# A helical minibinder against an archaeal DUF3782 domain-containing protein

## The target surface

The binder covered a composite surface of an archaeal DUF3782 domain-containing protein: a helical face mixing hydrophobic and charged side chains, and a neighbouring patch built largely from loops. The binder was a 66-residue design that met this surface with two helices. All structures and changes in binding were computed, and none was checked by experiment.

Target sequence: MSIELKEKIIELLEKDREFRYAVAGLIGLDEILKRLDQHDRKFNEIIEEIRDIRKELVGIRSYLDRFSLTLEEEAREVIAGRLRSMGVDIKLTRLVFPELEIDIYGVVGDLCVVGEASTRIGVGVIRSVDEKLSELTSRYPDYIRGRIIKVIYTMWATEDAICEAKKRNIWLLKATEDLTPPTI

Starting binder: SLEEERRELERELDELVDYLASLVQQLKKASGKEAEKIALDIYYAIAAVYSVLKDLDEVAEEMARQ

Folding the sequences together gives this model.
Amino acid sequence: MSIELKEKIIELLEKDREFRYAVAGLIGLDEILKRLDQHDRKFNEIIEEIRDIRKELVGIRSYLDRFSLTLEEEAREVIAGRLRSMGVDIKLTRLVFPELEIDIYGVVGDLCVVGEASTRIGVGVIRSVDEKLSELTSRYPDYIRGRIIKVIYTMWATEDAICEAKKRNIWLLKATEDLTPPTI
Amino acid sequence: SLEEERRELERELDELVDYLASLVQQLKKASGKEAEKIALDIYYAIAAVYSVLKDLDEVAEEMARQ
Repeated sequence: MSIELKEKIIELLEKDREFRYAVAGLIGLDEILKRLDQHDRKFNEIIEEIRDIRKELVGIRSYLDRFSLTLEEEAREVIAGRLRSMGVDIKLTRLVFPELEIDIYGVVGDLCVVGEASTRIGVGVIRSVDEKLSELTSRYPDYIRGRIIKVIYTMWATEDAICEAKKRNIWLLKATEDLTPPTI
Repeated sequence: SLEEERRELERELDELVDYLASLVQQLKKASGKEAEKIALDIYYAIAAVYSVLKDLDEVAEEMARQ
């Protein structure tokens, strides 16, 4: 029995109070209707097209298997795999200090990987990650090495966030592709 | 400001819906491993839509308190 993407979207609308609330609720019905008018039409078209091509989807089981990982666990697994394919064997973990948390951290030799995971990335998040790295460097320099790979794992990023990541030498990636190239 | 934050979230939502529409068109033309990757991207894009809508709700709540 396969799970249709349309049914999953409808299930979220029915079962997730926050999703329903954001769509229906607090910002005023007239304003919601105006903002969603174009998006509702596109959503309906997208749902119907996904339903029509559902049987062409191969590997639906691999989606379901990934569903059990947190975003951070998925990030560390994917990044470590990409680095291994480039000849770098590194263990990635969470690093926690008072008032500073790093989702993705590892060291091997003179290499240091520092990064974050976020469901979506706008320009503000790119800037925030760079600020967090600066704080790590100044407060806890013993955790830093001479080569630093700045990395962000995400499910989606805006086009201007991708541009910003390039400018800041940040490796931005999804499970399916690199959005910016790995740096060094 | 909250109004600037709301406008930025609305811009992200617009971009994201356009992206999702393009993925569906790509999926129509794809098979095998390529279709699997596109389907995974569709799943991720829907999660991102949920995230934007959640943040829009939080901004609306904050604006209502002012």

Mutations refer to the binder, and each trial was built on the best design so far and compared with it.

## Polar positions along both helices

Trial 1 combined R11E and S51I. Binder Arg11, in helix 1, had formed a salt bridge with target Asp160, while binder Ser51, in helix 2, had hydrogen-bonded to target Arg120. The pair was predicted to disfavor binding strongly and was dropped. The variant could not be placed reliably on the target. Charge repulsion from Asp160 or the loss of the serine hydroxyl may have been responsible.

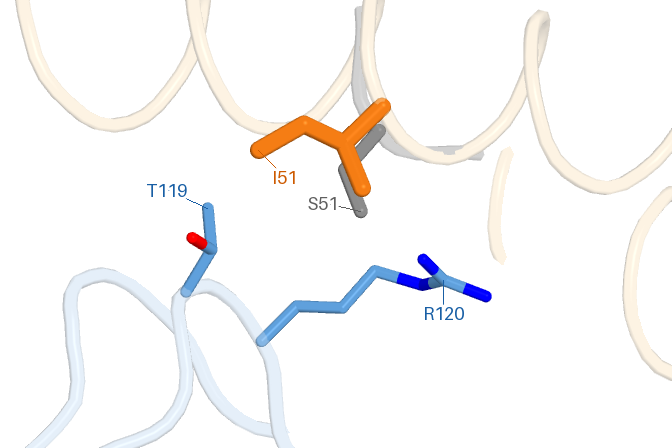
S51I superposed on the earlier complex near target Thr119 and Arg120, with the old side chain gray, the new one orange and target residues blue. Throughout, dashed lines are the polar contacts of just the one model drawn; the text follows the consensus of the predictions, so the two can differ.

Trial 2 introduced E12Q and D41V. Binder Glu12 had paired with target Arg120 and rested against Trp156 and Thr158; binder Asp41 had paired with target Lys174 and hydrogen-bonded to Thr176. The modelled complex appeared far less stable, and both mutations were discarded. No dependable arrangement emerged. Each mutation removed an acid facing a basic target residue, a plausible cost, although their shares could not be separated.

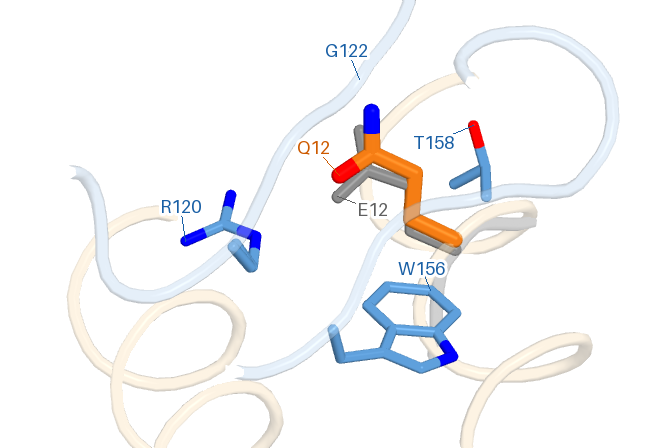
E12Q superposed on the earlier complex beside target Arg120, Trp156 and Thr158.

Trial 3 paired Q25M with E36Y. Binder Gln25 had hydrogen-bonded to target Glu49, and binder Glu36 had only grazed target Tyr63. The prediction marked this as probably a much worse binder, and it was set aside. The methionine found no lasting partner, while the tyrosine lay against target Glu18, Phe19 and Ala22 and hydrogen-bonded to the Phe19 backbone. The binder moved, and its Asp18 lost a salt bridge to target Lys42, so the new contacts apparently did not repay those surrendered.

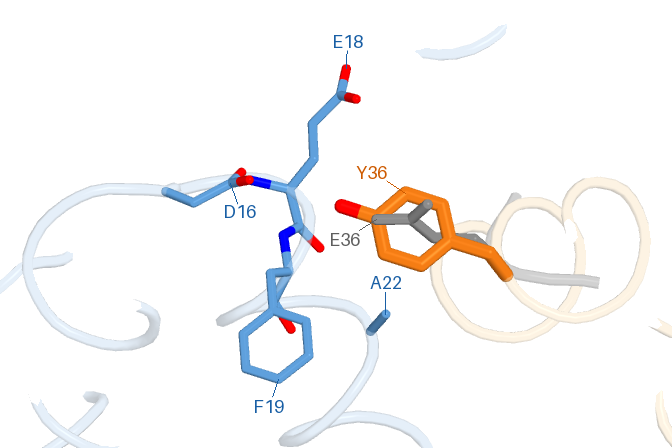
E36Y near target Glu18, Phe19 and Ala22, with the old binder superposed on the new arrangement.

Trial 4 tested E36S, at the same lightly engaged position, with Y50R, where the helix 2 tyrosine had no persistent contact. This binder was predicted to underperform the best design so far and was not kept. The serine merely brushed target Ala22. The arginine paired with target Glu31 and lay against Ile32, but also approached the like-charged Arg61. The binder again moved, separating its Ala21 and Val24 from target Ile46 and Ile50, which may have outweighed the new salt bridge.

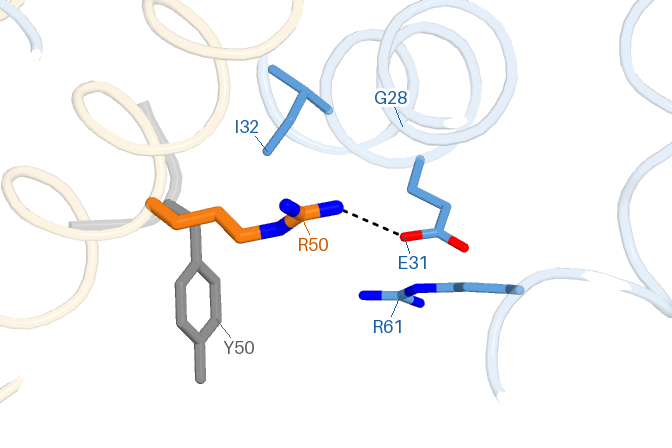
Y50R near target Glu31, Ile32 and Arg61, with the old binder superposed on the new arrangement.

## Helix 2 and its surroundings

Trial 5 made the single mutation Y44I. Binder Tyr44 had hydrogen-bonded to target Glu74 and leaned on Met155 and Ala175. The sequence was computed to bind much more loosely and was rejected. It gave no reliable complex. A short, branched, nonpolar side chain was probably a poor fit for a site bordered by charged groups.

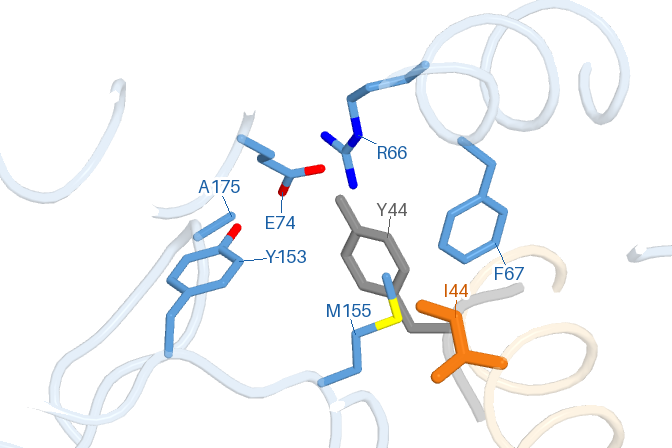
Y44I among target Arg66, Glu74, Met155 and Ala175.

Trial 6 applied S51E to the binder serine that hydrogen-bonded to target Arg120. The mutation was predicted to disfavor binding, and serine was retained. The glutamate did form a salt bridge with Arg120 and touched target Thr119, but the binder was displaced and lost its contacts with target Ile46 and Ile50. Together with the isoleucine variant of trial 1, this suggested that the position had little room for a larger side chain, even one of complementary charge.

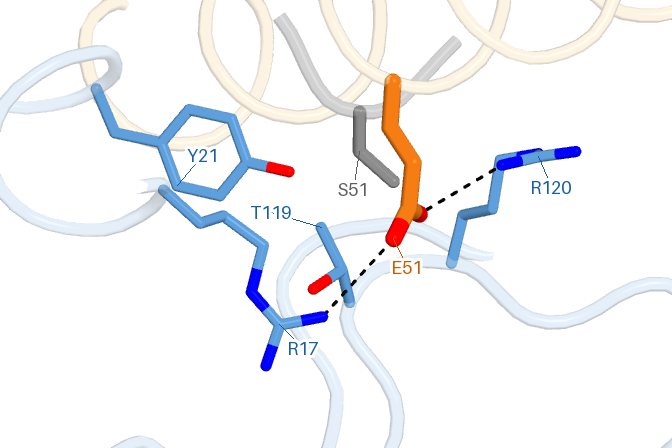
S51E beside target Thr119 and Arg120.

Trial 7 combined R6N in helix 1 with I46M in helix 2; neither original residue had held a consistent contact. The modelled complex appeared about as stable as before, and the pair was not adopted. The asparagine stayed clear of the target, and the methionine reached target Gly25, a contact perhaps too slight to matter.

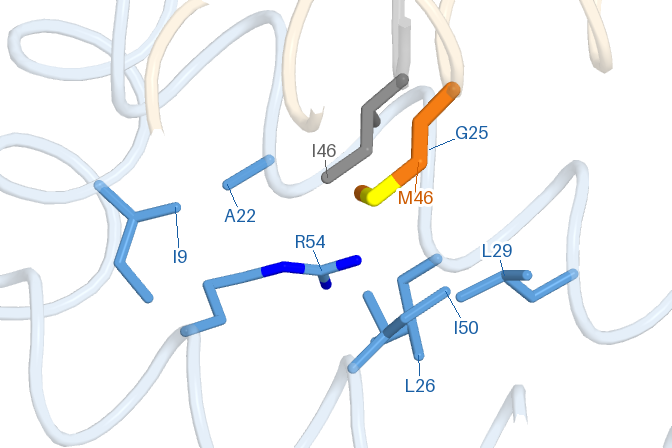
I46M near target Gly25, Leu26 and Leu29.

Trial 8 introduced V52A, where the binder valine had rested against target Arg120. The variant was predicted to be a better binder and became the best design so far. The alanine kept that contact, and the adjacent binder Ser51 now also touched target Thr119. Trimming the branched side chain probably let helix 2 settle closer to this loop, and alanine's preference for helices may also have helped.

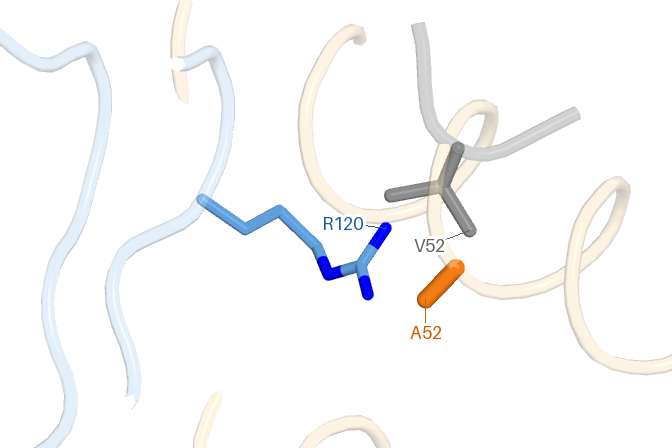
V52A beside target Arg120.

Trial 9 joined L27K and Y44E. Binder Leu27, in helix 1, had lain against target Ile53, and binder Tyr44 still contacted target Glu74, Met155 and Ala175. This binder was predicted to outbind the best design so far, and both mutations were carried forward. The lysine formed a salt bridge with target Glu56. The glutamate stayed against target Met155 and paired with Lys174, despite lying near the acidic Glu74. Elsewhere, binder Lys37 gained a salt bridge to target Glu177, while binder Val49 left target Phe43. Better charge pairing was the likely benefit, though neither mutation could be credited alone. Read alongside Y44I, the result suggested that position 44 needed a polar tip more than an aromatic ring.

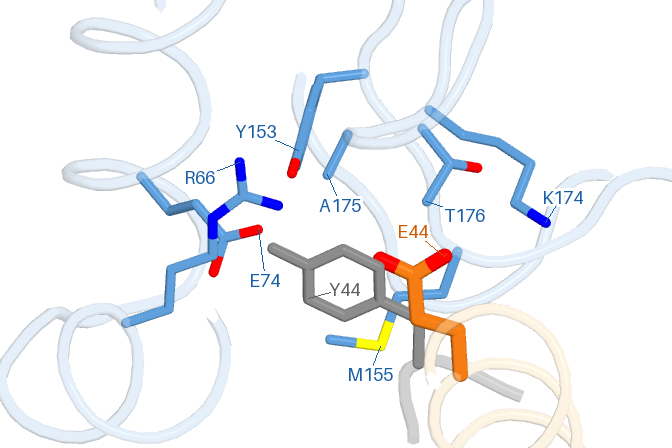
Y44E among target Arg66, Glu74, Met155 and Lys174.

## The helical face and the adjoining loops

Trial 10 paired E10M with A39L. Binder Glu10 had no regular partner, and binder Ala39 had just reached target Leu57. The sequence was computed to bind with essentially unchanged tightness and was not retained. The methionine remained unengaged, while the leucine nestled against target Glu56, Leu57 and Ile60. Binder Ile46 lost contact with target Leu29, possibly offsetting the added packing.

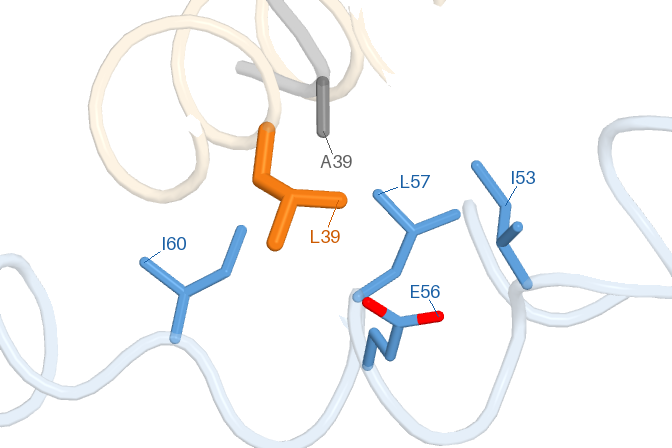
A39L near target Glu56, Leu57 and Ile60.

Trial 11 made D57E in helix 2, where the binder aspartate had formed a salt bridge with target Arg35. The mutation had a neutral predicted influence on binding, so aspartate stayed. The glutamate made the same bridge, presumably because the flexible arginine could accommodate either length of acid.

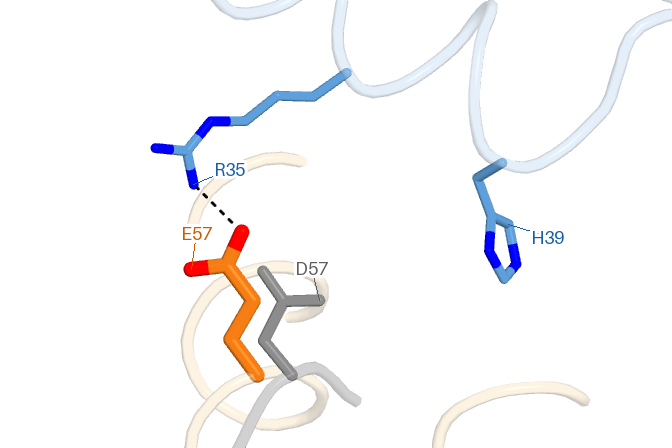
D57E beside target Arg35 and His39.

Trial 12 combined V17A and Y43Q. Binder Val17, in helix 1, had by this stage lain against target Lys42, and binder Tyr43, in helix 2, against target Leu57, Tyr63 and Phe67. The modelled complex appeared more stable, and this variant became the best design so far. The alanine touched target Asp40 and Phe43. The glutamine kept target Leu57 and Tyr63, gave up Phe67 and reached Arg54. A slimmer, polar side chain may have suited this partly charged site, but the gain could have come from either mutation.

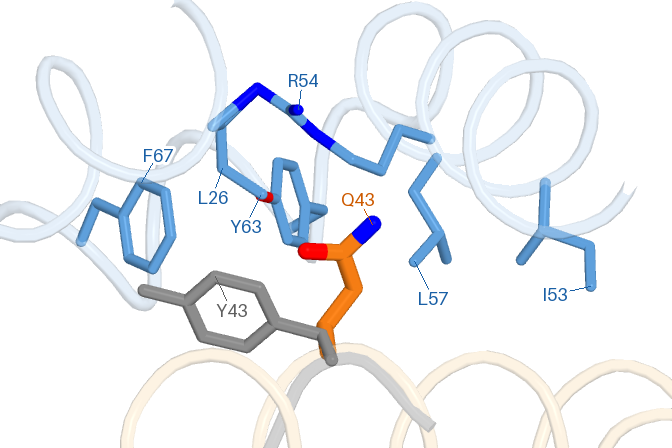
Y43Q among target Arg54, Leu57, Tyr63 and Phe67.

Trial 13 tested A47I, where the binder alanine had made glancing contact with target Thr119 and Met155. The prediction indicated a probably neutral change, and it was not kept. The isoleucine lay against target Arg20 and Met155, but the binder shifted and its Glu44 lost the salt bridge to target Lys174. Extra packing seemed to have been traded for a charge pair.

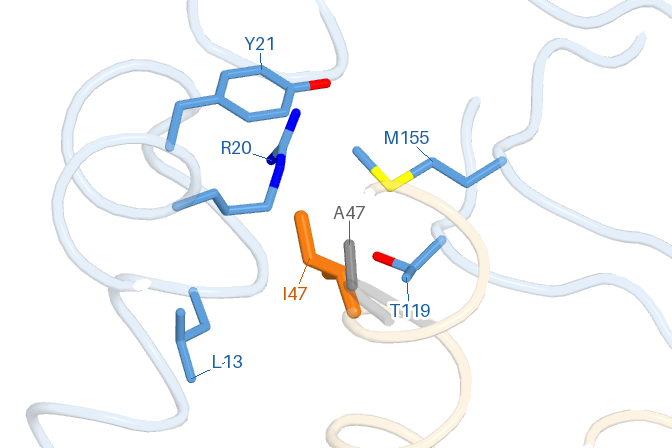
A47I near target Arg20, Thr119 and Met155.

Trial 14 introduced A52R, replacing the binder alanine that rested on target Arg120. This binder was predicted to fall far short of the best design so far and was discarded. No trustworthy placement was found. A long, positive side chain would probably both crowd and repel Arg120, consistent with alanine having surpassed valine here.

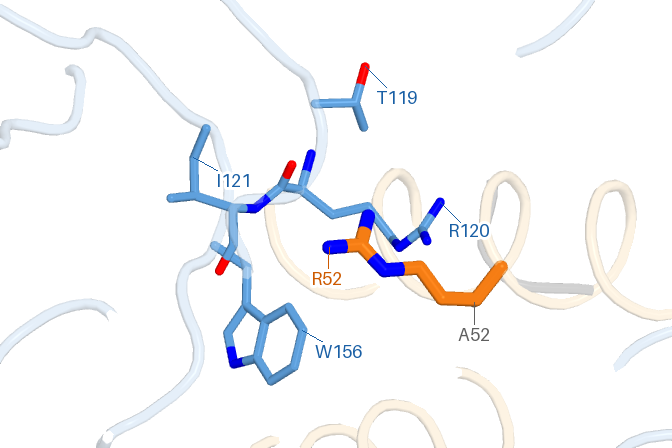
A52R superposed on the earlier complex near target Thr119, Arg120 and Trp156.

Trial 15 applied A17Y to the binder alanine touching target Asp40 and Phe43. The sequence was expected to bind about as tightly as before, and alanine was retained. The tyrosine lay against target Leu36 instead, and the binder repositioned, bringing its Leu20 to target Ile50 and its Leu53 to target Glu31. The site apparently tolerated a large ring by rearranging, so small size was not essential.

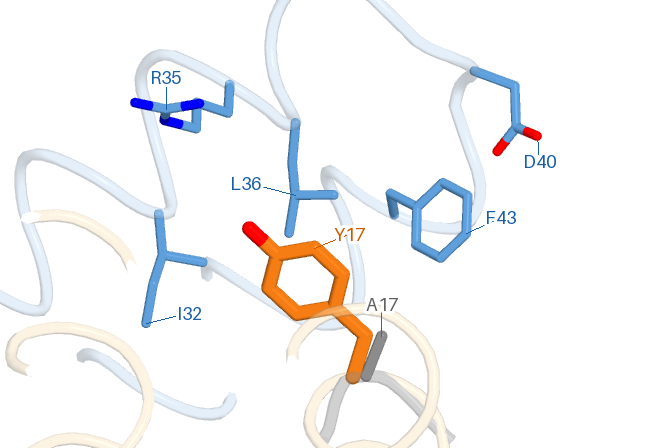
A17Y near target Leu36, Asp40 and Phe43.

## The assembled interface

The best design overall came from trial 12 and carried V17A, L27K, Y43Q, Y44E and V52A. It was predicted to bind far better than the starting design, with a confidently modelled interface.

Final binder: SLEEERRELERELDELADYLASLVQQKKKASGKEAEKIALDIQEAIAAVYSALKDLDEVAEEMARQ

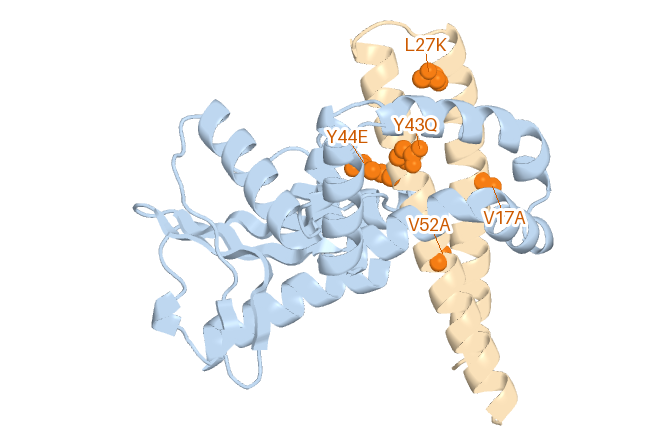
The whole final complex, with the target pale blue, the binder pale orange and side chains that differ from the start as orange spheres.

## What the target wants from a binder

The predictions favored a close fit around target Arg120, with a small hydroxyl side chain at binder position 51, alanine at 52, and acids at 12 and 55 to pair with the arginine. Nearby, target Trp156 was covered by binder residues including Leu16, Tyr19 and Ala48, which were never varied.

Complementary charges were also favored. Binder Asp41 and Glu44 met target Lys174, with Glu44 also reaching Arg66 in the final model; binder Lys27 and Lys37 met target Glu56 and Glu177; and either acid served at position 57 opposite target Arg35. Along the helical face, nonpolar binder residues such as Leu13, Leu20, Val49 and Leu53 covered target Leu36, Phe43 and Ile32, and Gln43 lay by target Arg54, Leu57 and Tyr63. Support for Ala17, Lys27, Gln43 and Glu44 came from paired mutations.

The predictions argued against arginine at binder position 52, larger side chains at 51, isoleucine at 44, and removing the acids at 12 and 41 together. Added bulk at 17, 39, 46 or 47 brought no clear gain, and new contacts tended not to help when they moved the binder away from existing ones.